The target was a STAS/SEC14 domain-containing protein from Paracoccaceae.

Target sequence: MPHRYRIQPERELATFLFNGKLTVAEGAELFLDYVRAADFNPQHVMLCDARGVTEIEASFLSIFTKVARLAPELSRFRHPVVSVVLVSNQTVFGYVRMLEQILDMTTVIKMRPVWTEEEALALAGRTELSFASLFAT

Starting binder: NVLEDITVEDIAAAIPLARKIFEKPKGLGIKELEKLLDRFFSKARKYLAKRNSEEAKEVLRELERLISEVERVFR

Here is the predicted structure of the unmutated complex.
């Protein structure tokens, strides 16, 4: 499974891992699976590891329209919550910044792209020294 | 999983979102708001203009009404 999520209720955290080629449809489907999960909690911080993304297939129009189609699910987030996205290349960073701007205007989700594990953990309110234990299977 | 193409229905669903952004902007400067809306309008208009269906023509008319409202405020 190249893209997956894991809900960690004991940590009040949801982690997302993306690898290889990522499309807007795949990202939206994973988010939909997450919000439909039995243990979904809209107040959990979302911590995303996108360093493994090697190709992204997206456009402004596809992202904007997908956010619009997911508006009912996005409205389940009633309180400000952070979604931290760890990236490793400028193309992915640019698409995450685009999504951040759209979400900032339409939801309470505060998406932030970052470049290091240290920065990601700090923004997620975590005290762990690395992603290792949070993303262990 | 079907790899998606954007549909006329997808654009129709996005018009209310664009209107919401225009009417109740969150946390932002007017330049960034205008830029986001212009980007959506330009791309959606191009997409719909390539279609010949009655659905696409109806959605294009709806989009043009919103564009006119936004331009009156920003221009």
């Amino acid at each position: 499974m190249p893209h997956r999520y894991r809900i960690q209720p004991e940590r009040e955290l949801a982690t997302f891992l993306f690898n290889g080629k990522l499309t807007v449809a795949e990202g939206a489907e994973l988010f939909l699976d997450y919000v439909r999960a039995a243990d979904f909690n809209p107040q959990h911080v979302m911590l995303c590891d996108a360093r493994g993304v090697t190709e992204i297939e997206a456009s402004f129009l596809s992202i904007f329209t997908k956010v619009a189609r997911l508006a009912p699910e996005l409205s389940r987030f009633r309180h400000p919550v952070v979604s931290v996205v760890l990236v490793s290349n400028q193309t992915v960073f640019g698409y995450v910044r685009m999504l951040e701007q759209i979400l900032d205007m339409t939801t309470v989700i505060k998406m932030r792209p970052v470049w290091t594990e240290e920065e990601a953990l700090a923004l997620a309110g975590r005290t762990e020294l690395s992603f290792a234990s949070l993303f262990a299977t | 999983n079907v790899l998606e193409d954007i549909t006329v229905e997808d654009i129709a669903a996005a018009i209310p979102l664009a209107r919401k952004i225009f009417e109740k902007p969150k946390g932002l400067g007017i330049k960034e708001l205008e830029k986001l809306l212009d980007r959506f309008f330009s791309k959606a208009r191009k997409y719909l203009a390539k279609r010949n269906s009655e659905e696409a023509k109806e959605v294009l008319r709806e989009l043009e009404r919103l564009i006119s409202e936004v331009e009156r405020v920003f221009r």

All structures and changes in binding here were computed, and none was measured.

The first mutant combined D10G and A18L, which appeared in the model to leave the binder far worse at binding. In helix 1, D10 had rested against the target's T65 and formed a salt bridge with its R69, while A18 lay against its F64. Glycine gave up that charge and leucine added bulk, but the mutant could not be placed reliably on the target, and the two effects could not be separated.

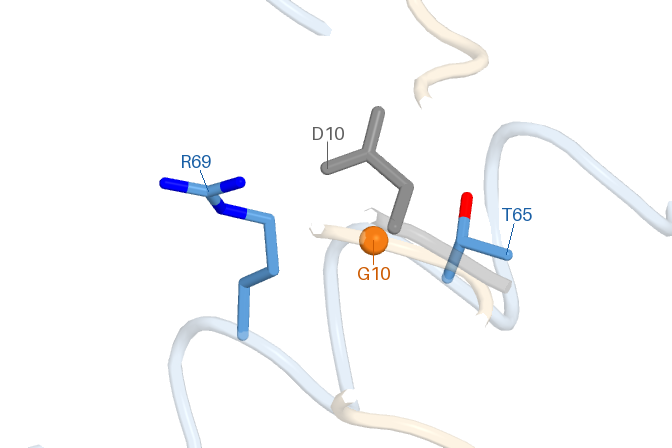
D10G near T65 and R69, with the old side chain in gray, the new one in orange and target residues in blue. Each close-up shows one of several predicted models, with close polar atoms joined by dashes; some don't hold up in repeat predictions, and the text doesn't count them.

Bearing I6M and I21Y, the binder was predicted to bind much less strongly than the starting design. I6, in the N-terminal loop, had touched the target's L61 and S62, and I21, in helix 1, its F64, M105 and T106. Either longer side chain might have fitted badly, but no dependable complex emerged to show which.

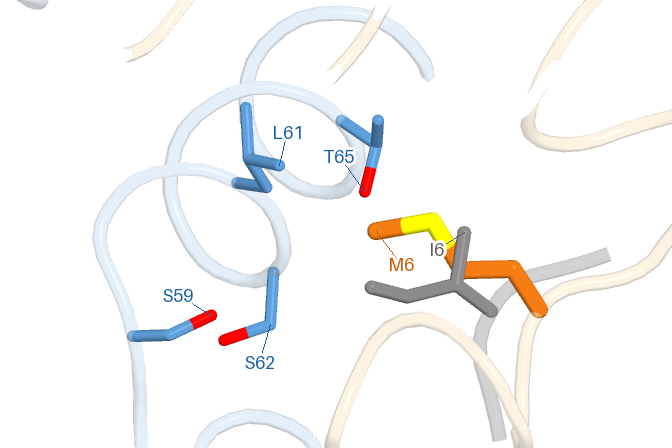
I6M beside the target's S59, L61, S62 and T65.

For V2P with K43E, binding was expected to be stronger than the starting design's. Loop residue V2 had lacked a steady partner, whereas proline met the target's E57. In helix 2, E43 kept lysine's contacts with the target's F60 and L61 and added a hydrogen bond to the L61 backbone, as suits a carboxylate near an exposed amide. The binder's Y47 also reached L61. Neither edit could be credited alone, and both were carried forward.

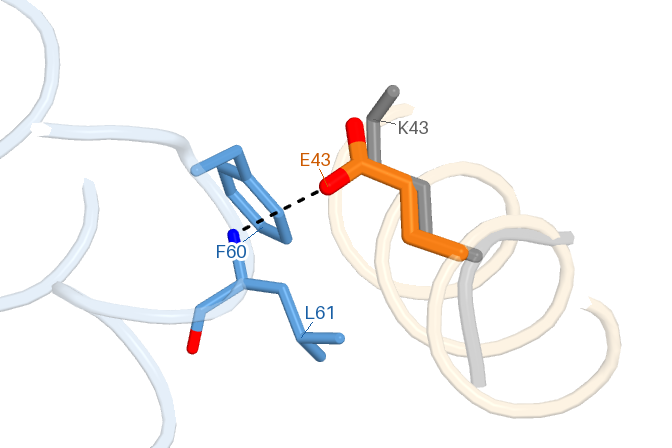
K43E beside the target's F60 and L61.

Versus this new best design, the mutant with A18L alone was probably a far weaker binder. Leucine still touched the target's F64, but the binder's L17 lost V67 and its L33 lost M105. The extra bulk likely propped the surfaces apart, and may have hurt the first mutant too.

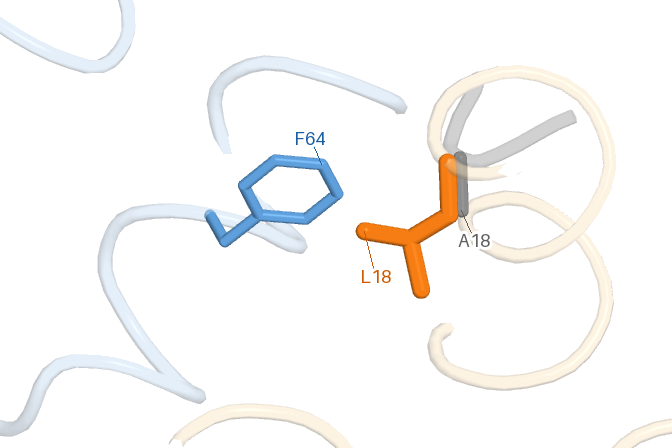
A18L against the target's F64.

In the model, L3A left the binder about as good as the best design so far. Neither residue at this loop position touched the target consistently, so trimming it had little to disturb. The edit was not kept.

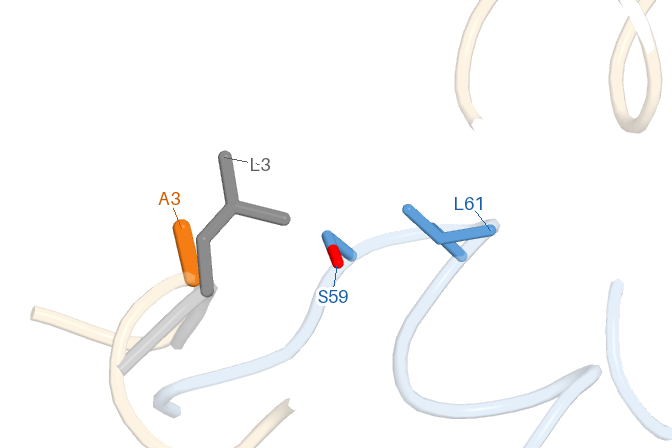
L3A with the target's S59 and L61.

With D5I and E32V, predicted binding was essentially unchanged. Loop residue D5 had grazed the target's A25, and isoleucine found no steady partner. In helix 2, valine reached the target's Q101, where E32 had made no lasting contact. The binder's E4 and K24 gained contacts, but its L28 and L33 lost M105 and its Y47 lost L61. Gains and losses may have cancelled, and neither edit was retained.

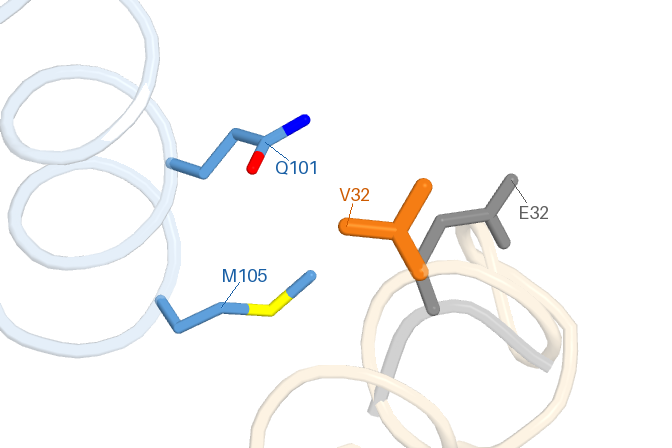
E32V near the target's Q101 and M105.

For F40Y, binding was expected to be weaker than that of the best design so far. The helix 2 ring still lay among the target's F60, L61 and F64, but the binder's Y47 slipped off L61. A hydroxyl was plausibly unwelcome in such greasy surroundings.

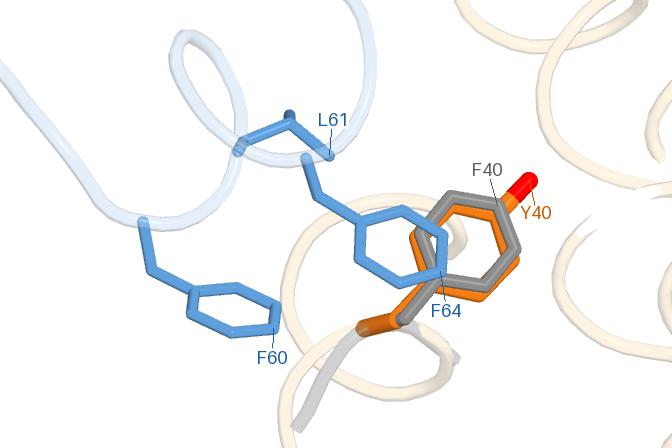
F40Y among the target's F60, L61 and F64.

Against the best design so far, A44V probably made a much weaker binder. Alanine and valine both only brushed the target's L61 from helix 2. The binder's I11 gained L61, while its Y47 lost L61 and its L33 lost M105. These changes hardly explained so large a drop, though a branched side chain may have disturbed the helix's packing.

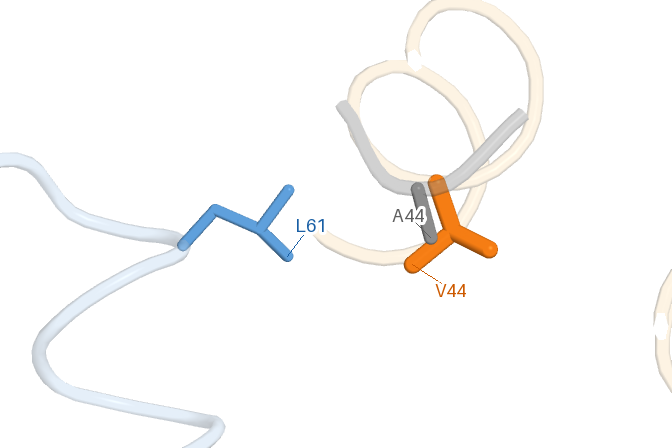
A44V near the target's L61.

R39G appeared in the model to improve binding. Arginine in helix 2 had leaned on the target's F60, which glycine scarcely reached. The binder settled into a new position, bringing its L3 onto the target's A25, I11 onto L61 and I21 onto I102, while L33 left M105. Glycine usually destabilizes a helix, so the benefit perhaps came from clearing away a long, charged side chain. R39G joined V2P and K43E in the best design so far.

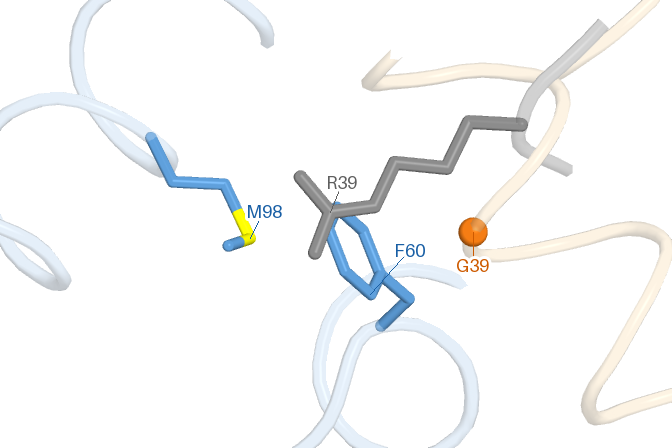
R39G with the target's F60 and M98.

Carrying I21V, the binder was predicted to bind far less strongly than that design. Isoleucine had spanned the target's F64, I102, M105 and T106, but valine kept only M105. The binder shifted, and its D10 came off T65 and its I11 off L61. Losing a single methyl group seemingly left this hydrophobic patch underfilled.

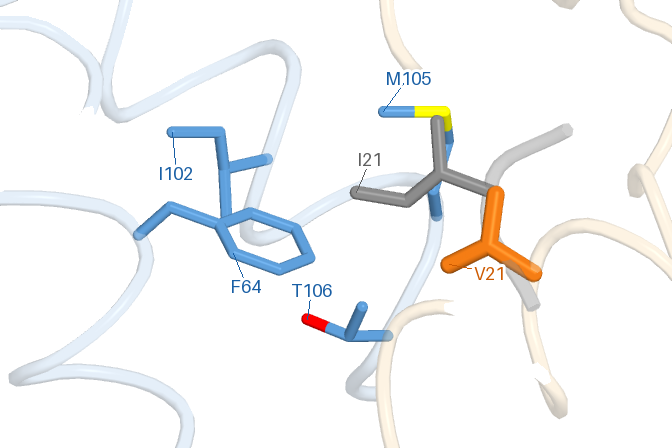
I21V with the target's F64, I102, M105 and T106.

For L28N, the expected binding was weaker than that of the best design so far. This loop leucine had covered the target's Q101 and M105, and the polar asparagine held neither. The binder moved, gaining contacts through A13 and K24 but losing those of I11 with L61 and I21 with I102. A nonpolar side chain seemed to help secure this edge.

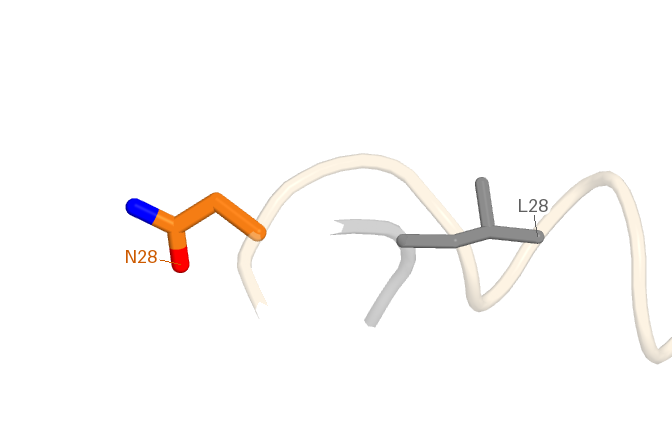
L28N, with the old binder overlaid on the new position and no target residue close enough to draw.

Compared with the best design so far, I11Y was probably a far weaker binder. Isoleucine in helix 1 had sat against the target's L61, which tyrosine only skimmed. The binder was displaced, and although its N-terminal loop found new contacts, D10 lost T65 and I21 lost I102. The ring was presumably too large for the space.

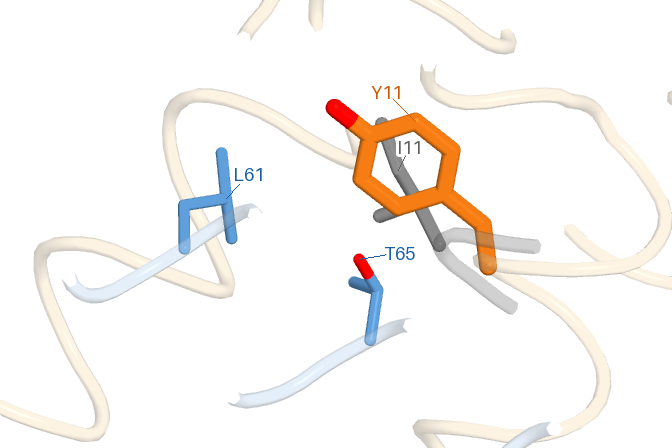
I11Y near the target's L61 and T65.

In the model, D5S left binding no better or worse. Aspartate had been in marginal contact with the target's K66 and R69, and the serine's backbone formed hydrogen bonds with them, while the binder's L3 lost A25. These peripheral changes apparently mattered little, and D5 stayed.

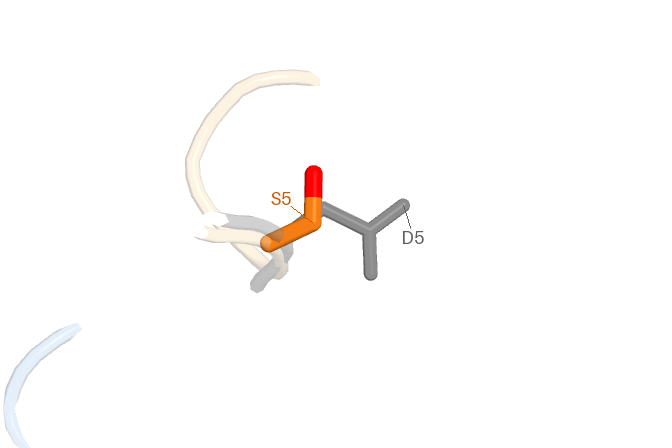
D5S, with no target residue close enough to draw.

With L17K, the binder was predicted to bind much less strongly than the best design so far. Leucine in helix 1 had nestled among the target's F64, V67, A68 and T106. The model found no convincing arrangement for the mutant, likely because burying a charge in that mostly nonpolar site was costly.

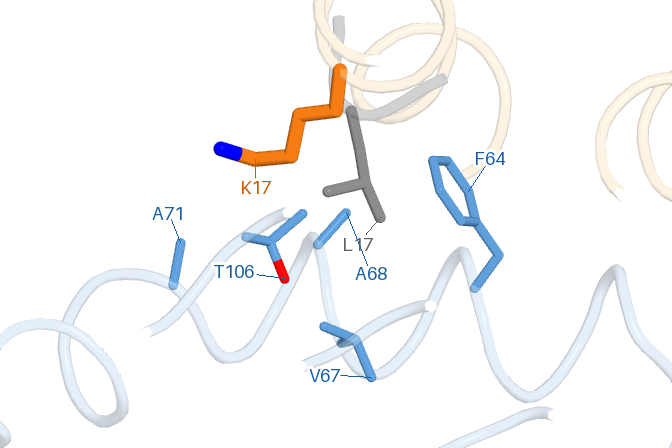
L17K with the target's F64, V67, A68, A71 and T106.

For I6Y, binding was expected to fall far below that of the best design so far. Tyrosine kept isoleucine's contacts with the target's L61 and S62, but the binder's L3 lost A25 and its L36 lost M98. The contacts only partly explained the drop. Like the earlier mutant containing I6M, it was consistent with a preference for compact isoleucine here.

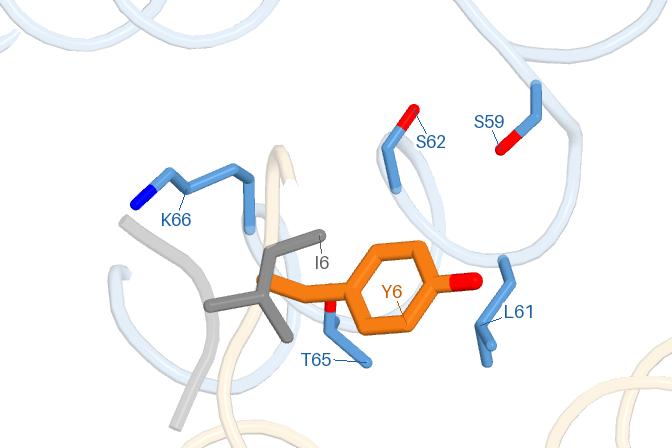
I6Y with the target's S59, L61, S62, T65 and K66.

Versus the best design so far, I21V with E62A was probably a much weaker binder. Position 62, in the binder's helix 3, had no steady target contact either way. V21 held the target's F64 and M105 but gave up I102 and T106, and the binder's Y47 lost L61. Since I21V alone had fared similarly, it was the likely cause.

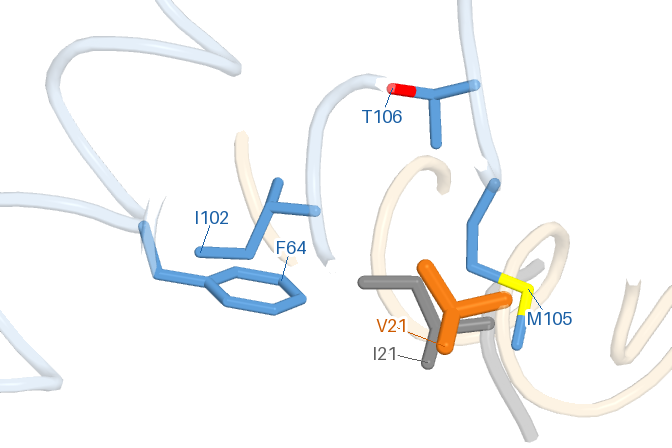
I21V beside the target's F64, I102, M105 and T106.

L17Y appeared in the model to make binding far worse. Tyrosine retained leucine's partners, reached the target's A71 and formed a hydrogen bond with its T106. However, the binder shifted, its I11 lost L61 and its I21 lost I102. Its D10 gained a salt bridge with K66, but its D5 approached the like-charged E57. The larger ring probably won local contacts at the expense of the overall fit.

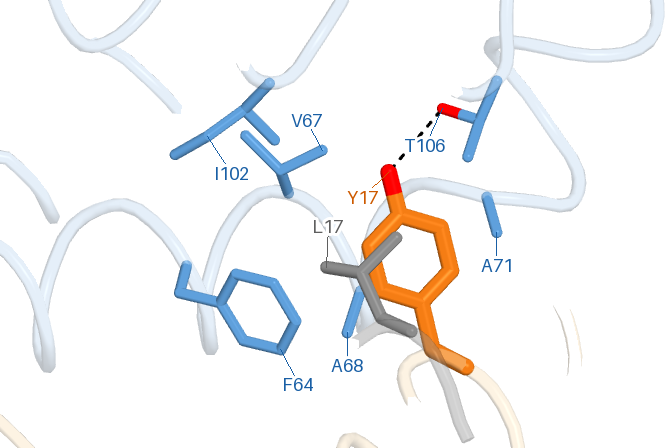
L17Y with the target's F64, V67, A68, A71, I102 and T106.

The best design overall carried V2P, R39G and K43E, and was predicted to bind far better than the start, with a confidently modelled interface.

Final binder: NPLEDITVEDIAAAIPLARKIFEKPKGLGIKELEKLLDGFFSEARKYLAKRNSEEAKEVLRELERLISEVERVFR

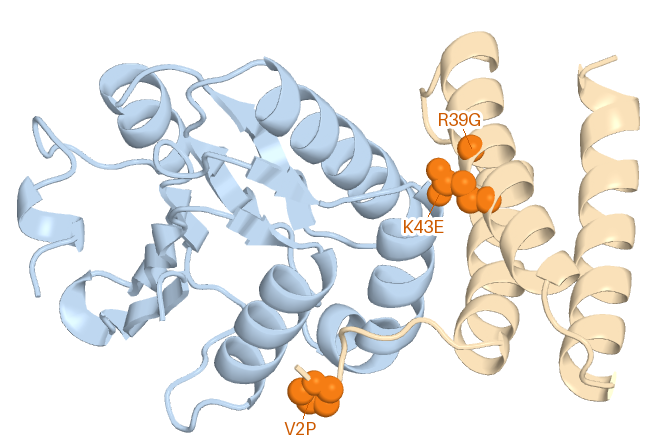
The final complex, with the target in pale blue, the binder in pale orange and side chains that differ from the start as orange spheres.

The predictions favored closely fitted nonpolar side chains over the target's F60, L61, F64, V67, I102 and M105. In the binder, that meant isoleucine at 6, 11 and 21, leucine at 17 and 28, phenylalanine at 40 and small alanines at 18 and 44, with A14, L36 and Y47 also contributing contacts. Around this core, the favored design had D10 paired with the target's R69, E43 hydrogen-bonded to the backbone of its F60 and L61, and glycine at 39, although the contributions of D10 and E43 were never isolated.

Binder positions 3 and 5 tolerated the changes tried. What the predictions argued against was extra bulk at 6, 11, 17, 18 or 44, a shorter side chain at 21, and charged or polar groups at 17, 28 or 40. Added contacts at one position did not help when the rest of the binder lost its fit.